Designing an antibody against a DUF1878 protein

The target is a DUF1878 domain-containing protein from an unclassified Exiguobacterium: MQKELELLKYQITLLKQMVNIDEMPFNDFLIDHDISKEQHKWIIDVMKILNYRFSYVKDSTDDYYNSVTDQFLEDYQFTGIDFNQFFEIKLPTFKEFDAVISKNLPADMENLYILTVMKNQKMFKELCTHLIDDSKN

The starting antibody Fv: VH: EVKLLESGGGLVQPGGSQKLSCAASGFTIIKKWISWVRQAPGKGLEWIGEIYLRDDKTNYTPSLKDKFIISRDNAKNTLYLQMSKVRSEDTALYYCARLRWSEDTYWGQGTTLTVSS VL: DIVMTQAAFSNPVTLGTSASISCRSSKSFEDFDWDSDFYWYLQKPGQSPQLLIYQPFFGSSGVPDRFSSSGSGTDFTLRISRVEAEDVGVYYCAQQYGPFFTFGGGTKLEIK

A model of the two together, with the target as the first chain:
Amino acid sequence: MQKELELLKYQITLLKQMVNIDEMPFNDFLIDHDISKEQHKWIIDVMKILNYRFSYVKDSTDDYYNSVTDQFLEDYQFTGIDFNQFFEIKLPTFKEFDAVISKNLPADMENLYILTVMKNQKMFKELCTHLIDDSKN
Amino acid sequence: EVKLLESGGGLVQPGGSQKLSCAASGFTIIKKWISWVRQAPGKGLEWIGEIYLRDDKTNYTPSLKDKFIISRDNAKNTLYLQMSKVRSEDTALYYCARLRWSEDTYWGQGTTLTVSS
Amino acid sequence: DIVMTQAAFSNPVTLGTSASISCRSSKSFEDFDWDSDFYWYLQKPGQSPQLLIYQPFFGSSGVPDRFSSSGSGTDFTLRISRVEAEDVGVYYCAQQYGPFFTFGGGTKLEIK
């Protein structure tokens, strides 16, 4: 067990030397901050909800969004968090993003940095740009 | 544990109609998209459409929209695929399946529809 | 309509070596709206399809780590290291976009 763990740590070091971090800054963030698979999924799922709201505000009469929020609740209702305001179809704000995403991430996380590295990895680019700009208000 | 069981296949004449069933068993499944998928002999998978098990909203592959009707009997926890004016090209194994949003996918074993003259 | 293109057959592989299966979407992943997920399915002979990989942003499920997926834009690759006899079957890529779901044509993995 200890011998295998030391081998894995060494192999991870070698793999990090082989990658271009400038092309994968979000993945580098996940590694550097010890983000678990569950926390990674949490970040993505929060961004998916916000991106839906950001992209489809005017088209919200499609009942498809109910299936999106139902799935999110199935995955996260165990947390006891009240997501009612989070699901409201309106333009997302940075304050809202920061408050929600922090609930399942390590304390002292710089959530603006999450948006920066996601944007630089071409993930949710327009949403990230919007939230970063909103954070300056 | 949710299980999906298709039925209603068999031999049909060209031009006829057929209604396939998908019975859900185990815990009641709600708030899920369930799809119908078919596979002609020796061919690939073809998504037909889906129904949402809360409000019965349906979506279809656009080119198949006029041929199929997906419906649900809320009281019996059963989904249906209604076909009209069947042709030899509709000969296939028909699955119901949960495809979306989760690592937890479910496929039935399928029911075979054979259209022969 | 989104079209997902796969070659009908892989290059034949020797047991214990690696295989790659390619999939191309007619629309760039970056051009998709809020709801664009990517999937790999395996259909073993005589069986219903089974999910191998669920993405866009997660590389794994409960499937052995010798299966991995990579790609961006329009081009996606399933890599199978240390191919085993039980890996024989047809591999389908699939994409969900909004209210639609589309399968690729399938790629049959062949063992030498």

Every structure and binding outcome here is computed, not measured. H: and L: mark the antibody's heavy and light chains, each numbered sequentially; target residues have no prefix.

The site is mostly helical. H:Trp33 and H:Trp101 lie against the target's Tyr64, while H:Arg54 and H:Lys32 form salt bridges with Asp70 and Glu74. L:Asp37 pairs with Lys48, and L:Phe58 rests on His40 and Lys41. Each trial mutates the template, meaning the best design so far.

1. What happens with H:K32Q in CDR-H1 and L:E30Q in CDR-L1? Prediction: computed binding goes up, and both mutations enter the template. H:Lys32 gives up its salt bridge to Glu74, L:Glu30 leaves Lys122, and neither glutamine finds a steady partner. Elsewhere, H:Asp55 gains a hydrogen bond to Asn66 and H:Arg54 settles against Asp70, while L:Asp37 loses Lys48. These trades do not clearly explain the gain.

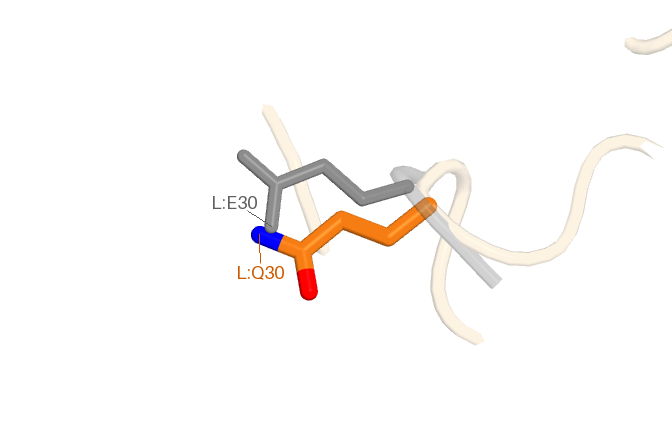
L:E30Q, with no target residue near enough to draw; close-ups show old side chains in gray, new ones in orange and target residues in blue. Dashes in these pictures mark polar contacts in a single prediction; some don't hold up in repeat predictions, and the text doesn't count them.

2. How do H:R54H and H:N59Y in CDR-H2 fare with L:P99Y in CDR-L3? Prediction: the modelled interaction gets much weaker. The antibody can no longer be placed reliably, so its new contacts are unknown. In the template, H:Arg54 pairs with Asp70, L:Pro99 rests on Tyr64 and H:Asn59 grazes Asp63 and Tyr64. A mostly neutral histidine probably cannot keep that salt bridge, and the tyrosines may crowd Tyr64.

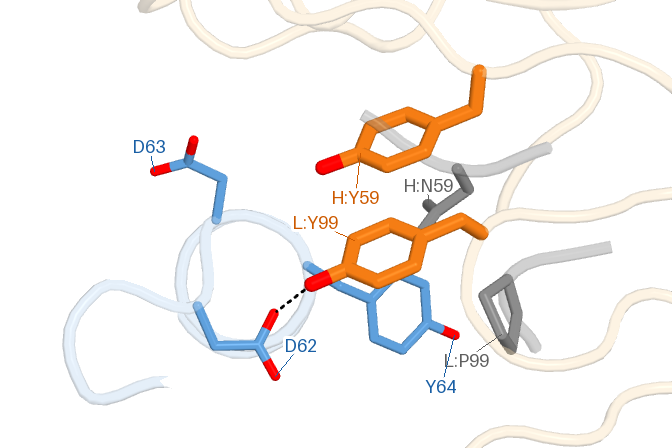
L:P99Y and H:N59Y beside the target's Asp62, Asp63 and Tyr64.

3. What about H:Y52R, L:S60A and L:P99A? Prediction: they greatly destabilize the modelled complex. In CDR-H2, H:Tyr52 lies against Ser67 and hydrogen-bonds to Asp70, whereas arginine only brushes Asp63 and Ser67. L:Ala99 keeps little of proline's contact with Tyr64, and L:Ala60 just reaches Lys37. The antibody shifts and recovers the Lys48 salt bridge, which apparently cannot offset the lost packing.

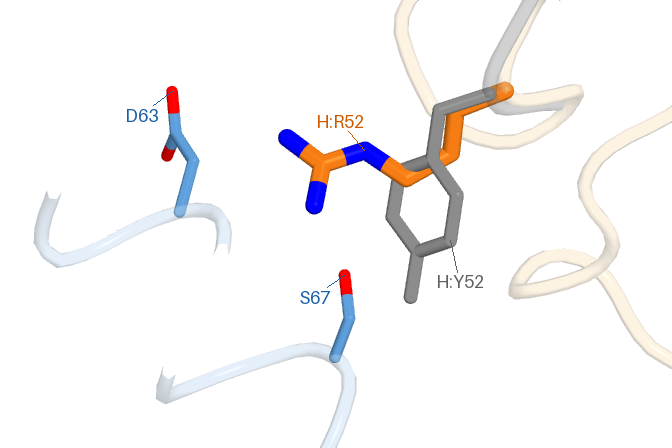
H:Y52R with the target's Asp63 and Ser67, the old binder overlaid on the new pose.

4. Where do H:Y52K and L:G98M lead? Prediction: computed binding goes down. Lysine trades tyrosine's contacts with Ser67 and Asp70 for a hydrogen bond to the Asp63 backbone. In CDR-L3, methionine leans on Tyr64, which glycine hardly reaches, but the antibody moves and H:Trp33 loses Ser67. Together with trial 3, this suggests that a flexible positive side chain replaces H:Tyr52's ring poorly, though neither trial isolates it.

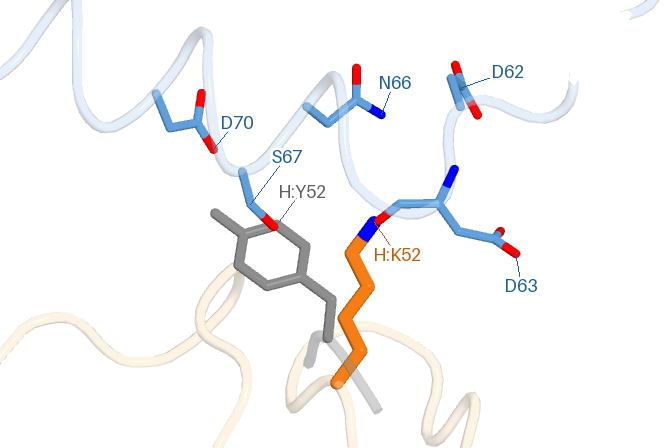
H:Y52K among the target's Asp62, Asp63, Asn66, Ser67 and Asp70.

5. What follows from H:K31G, L:D35I and L:F58V? Prediction: computed binding falls sharply, and no dependable arrangement emerges. In the template, H:Lys31 lies against Asp70, L:Asp35 hydrogen-bonds to Tyr64, and L:Phe58 in CDR-L2 covers His40, Lys41 and Ile44. Glycine and valine offer less surface, and isoleucine's side chain cannot hydrogen-bond, so any of them could contribute.

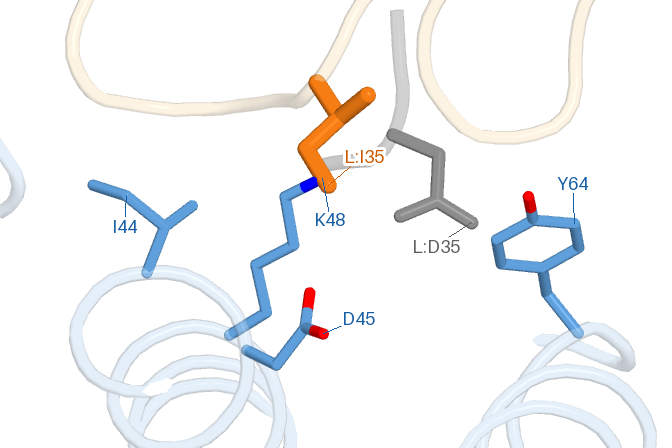
L:D35I overlaid on the earlier pose, with the target's Ile44, Asp45, Lys48 and Tyr64.

6. How does the template respond to L:F32L, L:D35P and L:G98R? Prediction: the modelled interaction gets weaker. In CDR-L1, L:Leu32 loses a faint contact with Phe124, and L:Pro35 rests on that ring in place of aspartate's hydrogen bond to Tyr64. L:Arg98 lies against Tyr64. As the antibody shifts, H:Asp55 leaves Asn66 and approaches Asp63, where the like charges may repel.

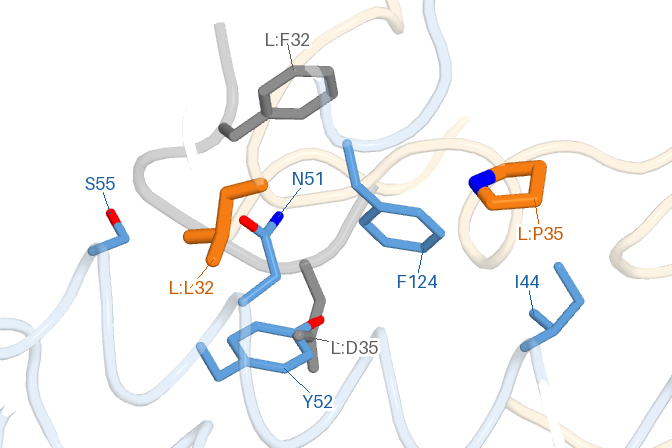
L:D35P and L:F32L with the target's Ile44, Asn51, Tyr52, Ser55 and Phe124.

7. What do H:T58I, H:R100Y and H:W101F do? Prediction: they are expected to destabilize the complex. In CDR-H3, H:Phe101 sits against Tyr64 and Val68 instead of tryptophan's partner Ser67, and H:Tyr100 only skims Tyr64, as arginine does. H:Ile58 loses a marginal contact with Asp63. Polar contacts are both gained and lost elsewhere, leaving no clear cause.

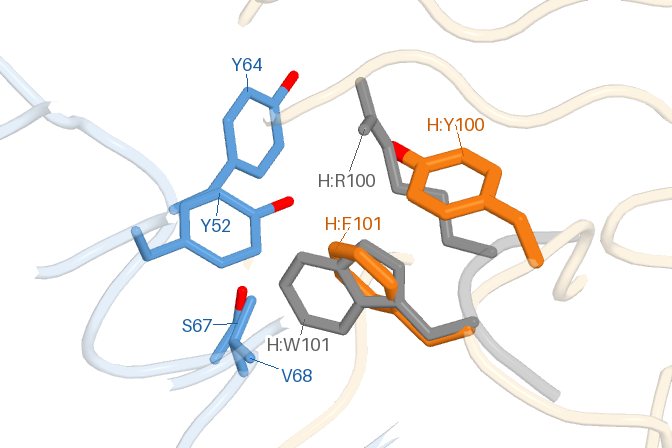
H:W101F and H:R100Y near the target's Tyr52, Tyr64, Ser67 and Val68.

8. What comes of L:Q96R, L:G98R and L:P99A, all in CDR-L3? Prediction: the modelled interaction gets much stronger, and all three enter the template. Where glutamine and glycine only graze Tyr64, L:Arg96 now lies against it and hydrogen-bonds to it, and L:Arg98 forms a salt bridge with Asp62. L:Ala99 has less contact with Tyr64 than proline. The antibody shifts, letting H:Arg98 and H:Arg100 pair with Glu74, so charge matching plausibly drives the gain. L:G98R and L:P99A also occur in weaker designs, which points to L:Arg96 or the combination.

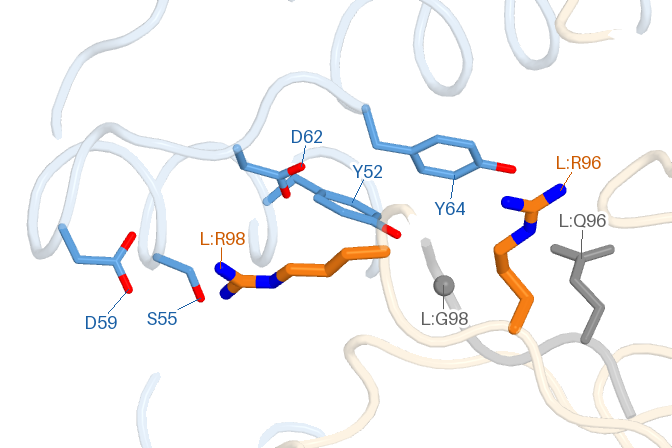
L:G98R and L:Q96R with the target's Tyr52, Ser55, Asp59, Asp62 and Tyr64.

9. What is the effect of H:K31G, H:R100K and L:G59P? Prediction: computed binding drops. H:Lys100 keeps arginine's salt bridges to Glu74 and Asp75 but not its hydrogen bond to the Gln71 backbone, so charge alone may not suffice. H:Gly31 loses lysine's packing against Asp70, while L:Pro59 preserves a backbone hydrogen bond to Lys37. H:Asp104 also approaches Asp75, possibly adding repulsion.

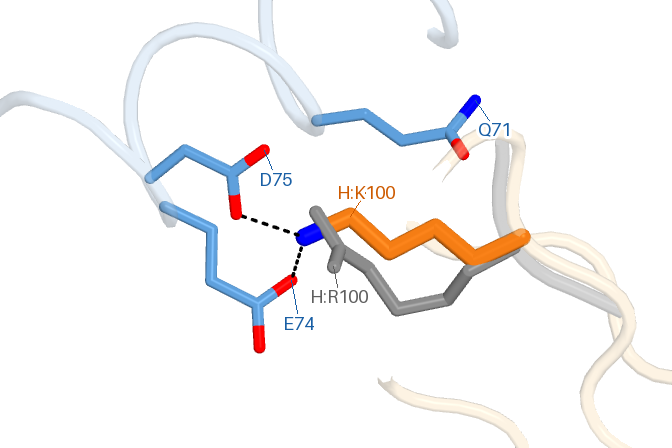
H:R100K beside the target's Gln71, Glu74 and Asp75.

10. How about H:R54S with L:A99M? Prediction: the pair strongly destabilizes the modelled complex. The short, neutral serine loses arginine's salt bridge to Asp70, and methionine, like alanine, scarcely meets Tyr64. Salt bridges from H:Arg98 to Glu74 and H:Arg100 to Asp75 also disappear. As in trial 2, losing H:Arg54 is a plausible cause, but both trials also put a larger residue at L:99.

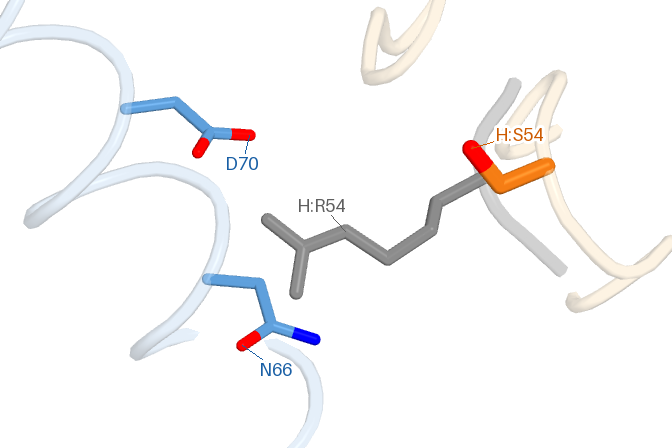
H:R54S with the target's Asn66 and Asp70.

11. What changes with H:Q32K, H:W33T and L:R96D? Prediction: computed binding goes down steeply. In this template H:Gln32 hydrogen-bonds to Glu74, which lysine only brushes. Threonine loses tryptophan's packing against Tyr64 and Ser67, and L:Asp96 loses arginine's hold on Tyr64. The antibody moves, probably in part because both chains release that ring.

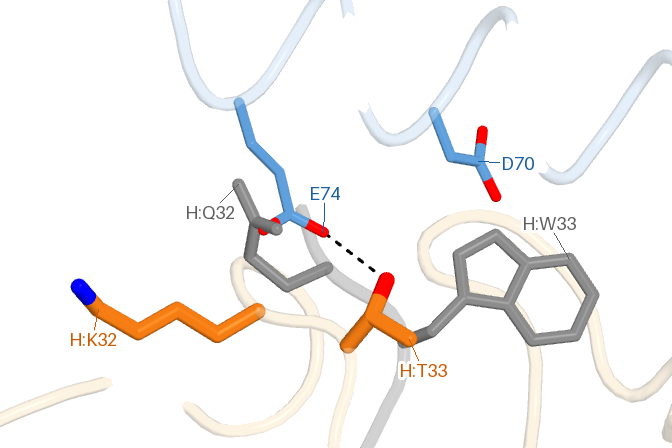
H:W33T and H:Q32K with the target's Asp70 and Glu74.

12. How do H:E50L and L:R98G play out? Prediction: the modelled interaction becomes far weaker. Leucine drops glutamate's slight contact with Tyr64, and glycine removes the salt bridge to Asp62. The antibody repositions, and CDR-L1 loses hydrogen bonds to the backbone of Lys122 and Lys125. The missing arginine is a likely contributor, though H:E50L may matter too.

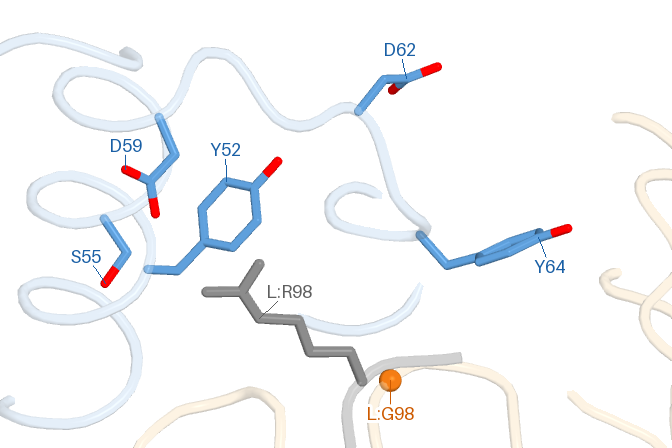
L:R98G near the target's Tyr52, Ser55, Asp59, Asp62 and Tyr64.

13. What results from L:D37W and L:R98Q? Prediction: a large fall in computed binding, with no trustworthy placement of the antibody. In the template, L:Asp37 pairs with Lys48 and L:Arg98 with Asp62. Neutral replacements cannot form these salt bridges, and tryptophan's bulk may also be hard to accommodate.

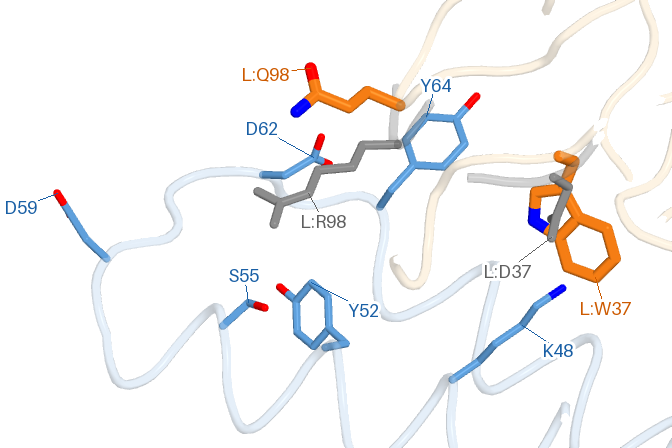
L:R98Q and L:D37W with target residues including Lys48, Asp62 and Tyr64.

14. Where do H:K31N, H:R100Y and L:Q30W take the design? Prediction: they are expected to destabilize the complex severely. H:Asn31 keeps the contact with Asp70, and L:Trp30 meets Lys122 more fully than glutamine does. H:Tyr100, however, loses arginine's bonds to Gln71, Glu74 and Asp75, and H:Trp101 leaves Asp45 and Lys48 as the antibody shifts. A neutral ring seems ill suited to this acidic patch.

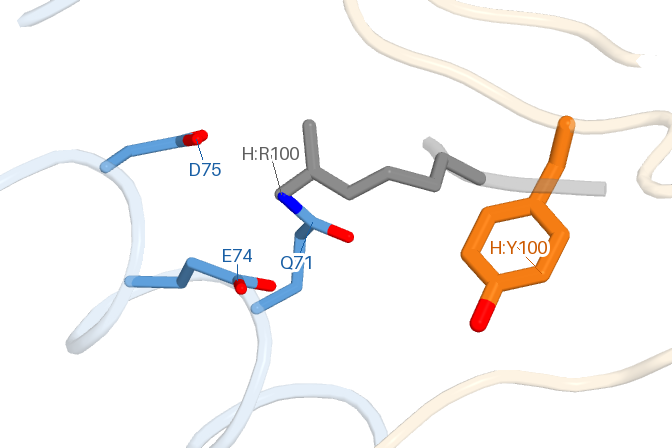
H:R100Y beside the target's Gln71, Glu74 and Asp75.

15. What happens with H:S102Q and L:R98E? Prediction: the modelled interaction weakens greatly. H:Gln102 loses serine's light contacts with Lys41 and Asp75. L:Glu98 gives up the salt bridge to Asp62, which probably repels it. The antibody moves, costing H:Arg100 its hydrogen bond to Gln71 and H:Trp101 its packing against Asp45 and Lys48.

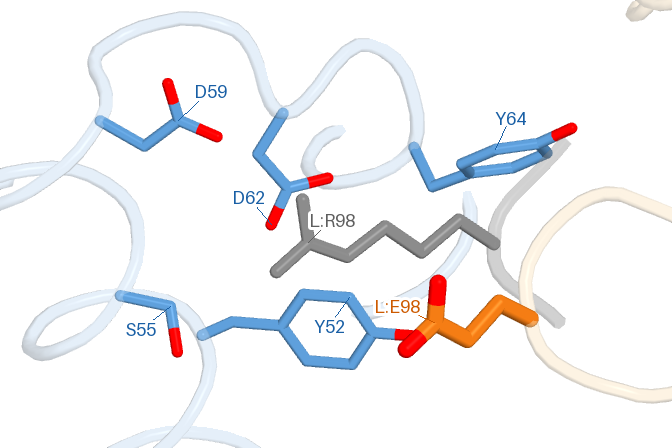
L:R98E with the target's Tyr52, Ser55, Asp59, Asp62 and Tyr64.

The best design is the one from trial 8, carrying H:K32Q, L:E30Q, L:Q96R, L:G98R and L:P99A. Its predicted binding is far stronger than the starting antibody's, and its interface is modelled with confidence.

Its sequence: VH: EVKLLESGGGLVQPGGSQKLSCAASGFTIIKQWISWVRQAPGKGLEWIGEIYLRDDKTNYTPSLKDKFIISRDNAKNTLYLQMSKVRSEDTALYYCARLRWSEDTYWGQGTTLTVSS VL: DIVMTQAAFSNPVTLGTSASISCRSSKSFQDFDWDSDFYWYLQKPGQSPQLLIYQPFFGSSGVPDRFSSSGSGTDFTLRISRVEAEDVGVYYCAQRYRAFFTFGGGTKLEIK

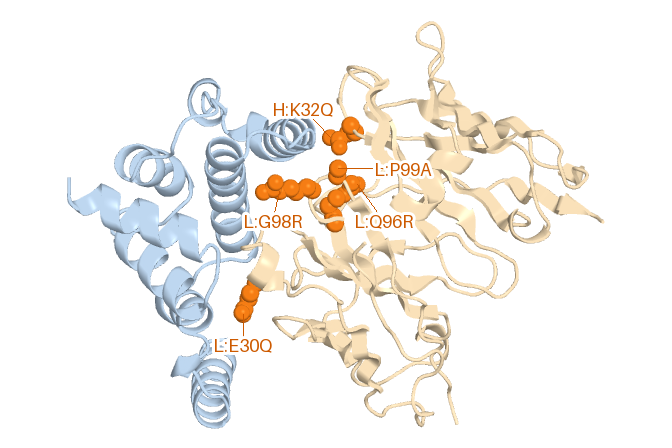
The whole final complex, with the target in pale blue, the antibody in pale orange and side chains that differ from the start as orange spheres.

What does this target want from a binder? Every trial combines mutations, so the lessons for single positions are inferences. The predictions favor positive side chains along the target's acidic stretch: L:Arg98 at Asp62, H:Lys57 at Asp63, H:Arg54 at Asp70, H:Arg98 at Glu74, and H:Arg100 at Glu74 and Asp75. They also favor L:Arg96 against Tyr64, and a negative partner, L:Asp37, for Lys48.

Aromatic residues supply much of the modelled packing: H:Trp33 on Tyr64 and Ser67, H:Tyr52 by Asn66 and Asp70, H:Trp101 among Lys48, Val68 and Phe72, L:Trp34 on Met123 and Phe124, and L:Phe58 on His40 and Lys41. The predictions disfavor combinations that shrink or remove the rings at H:33, H:52, H:101 or L:58, replace the arginines at H:54, H:100, L:96 or L:98, or bring acidic side chains near the target's own.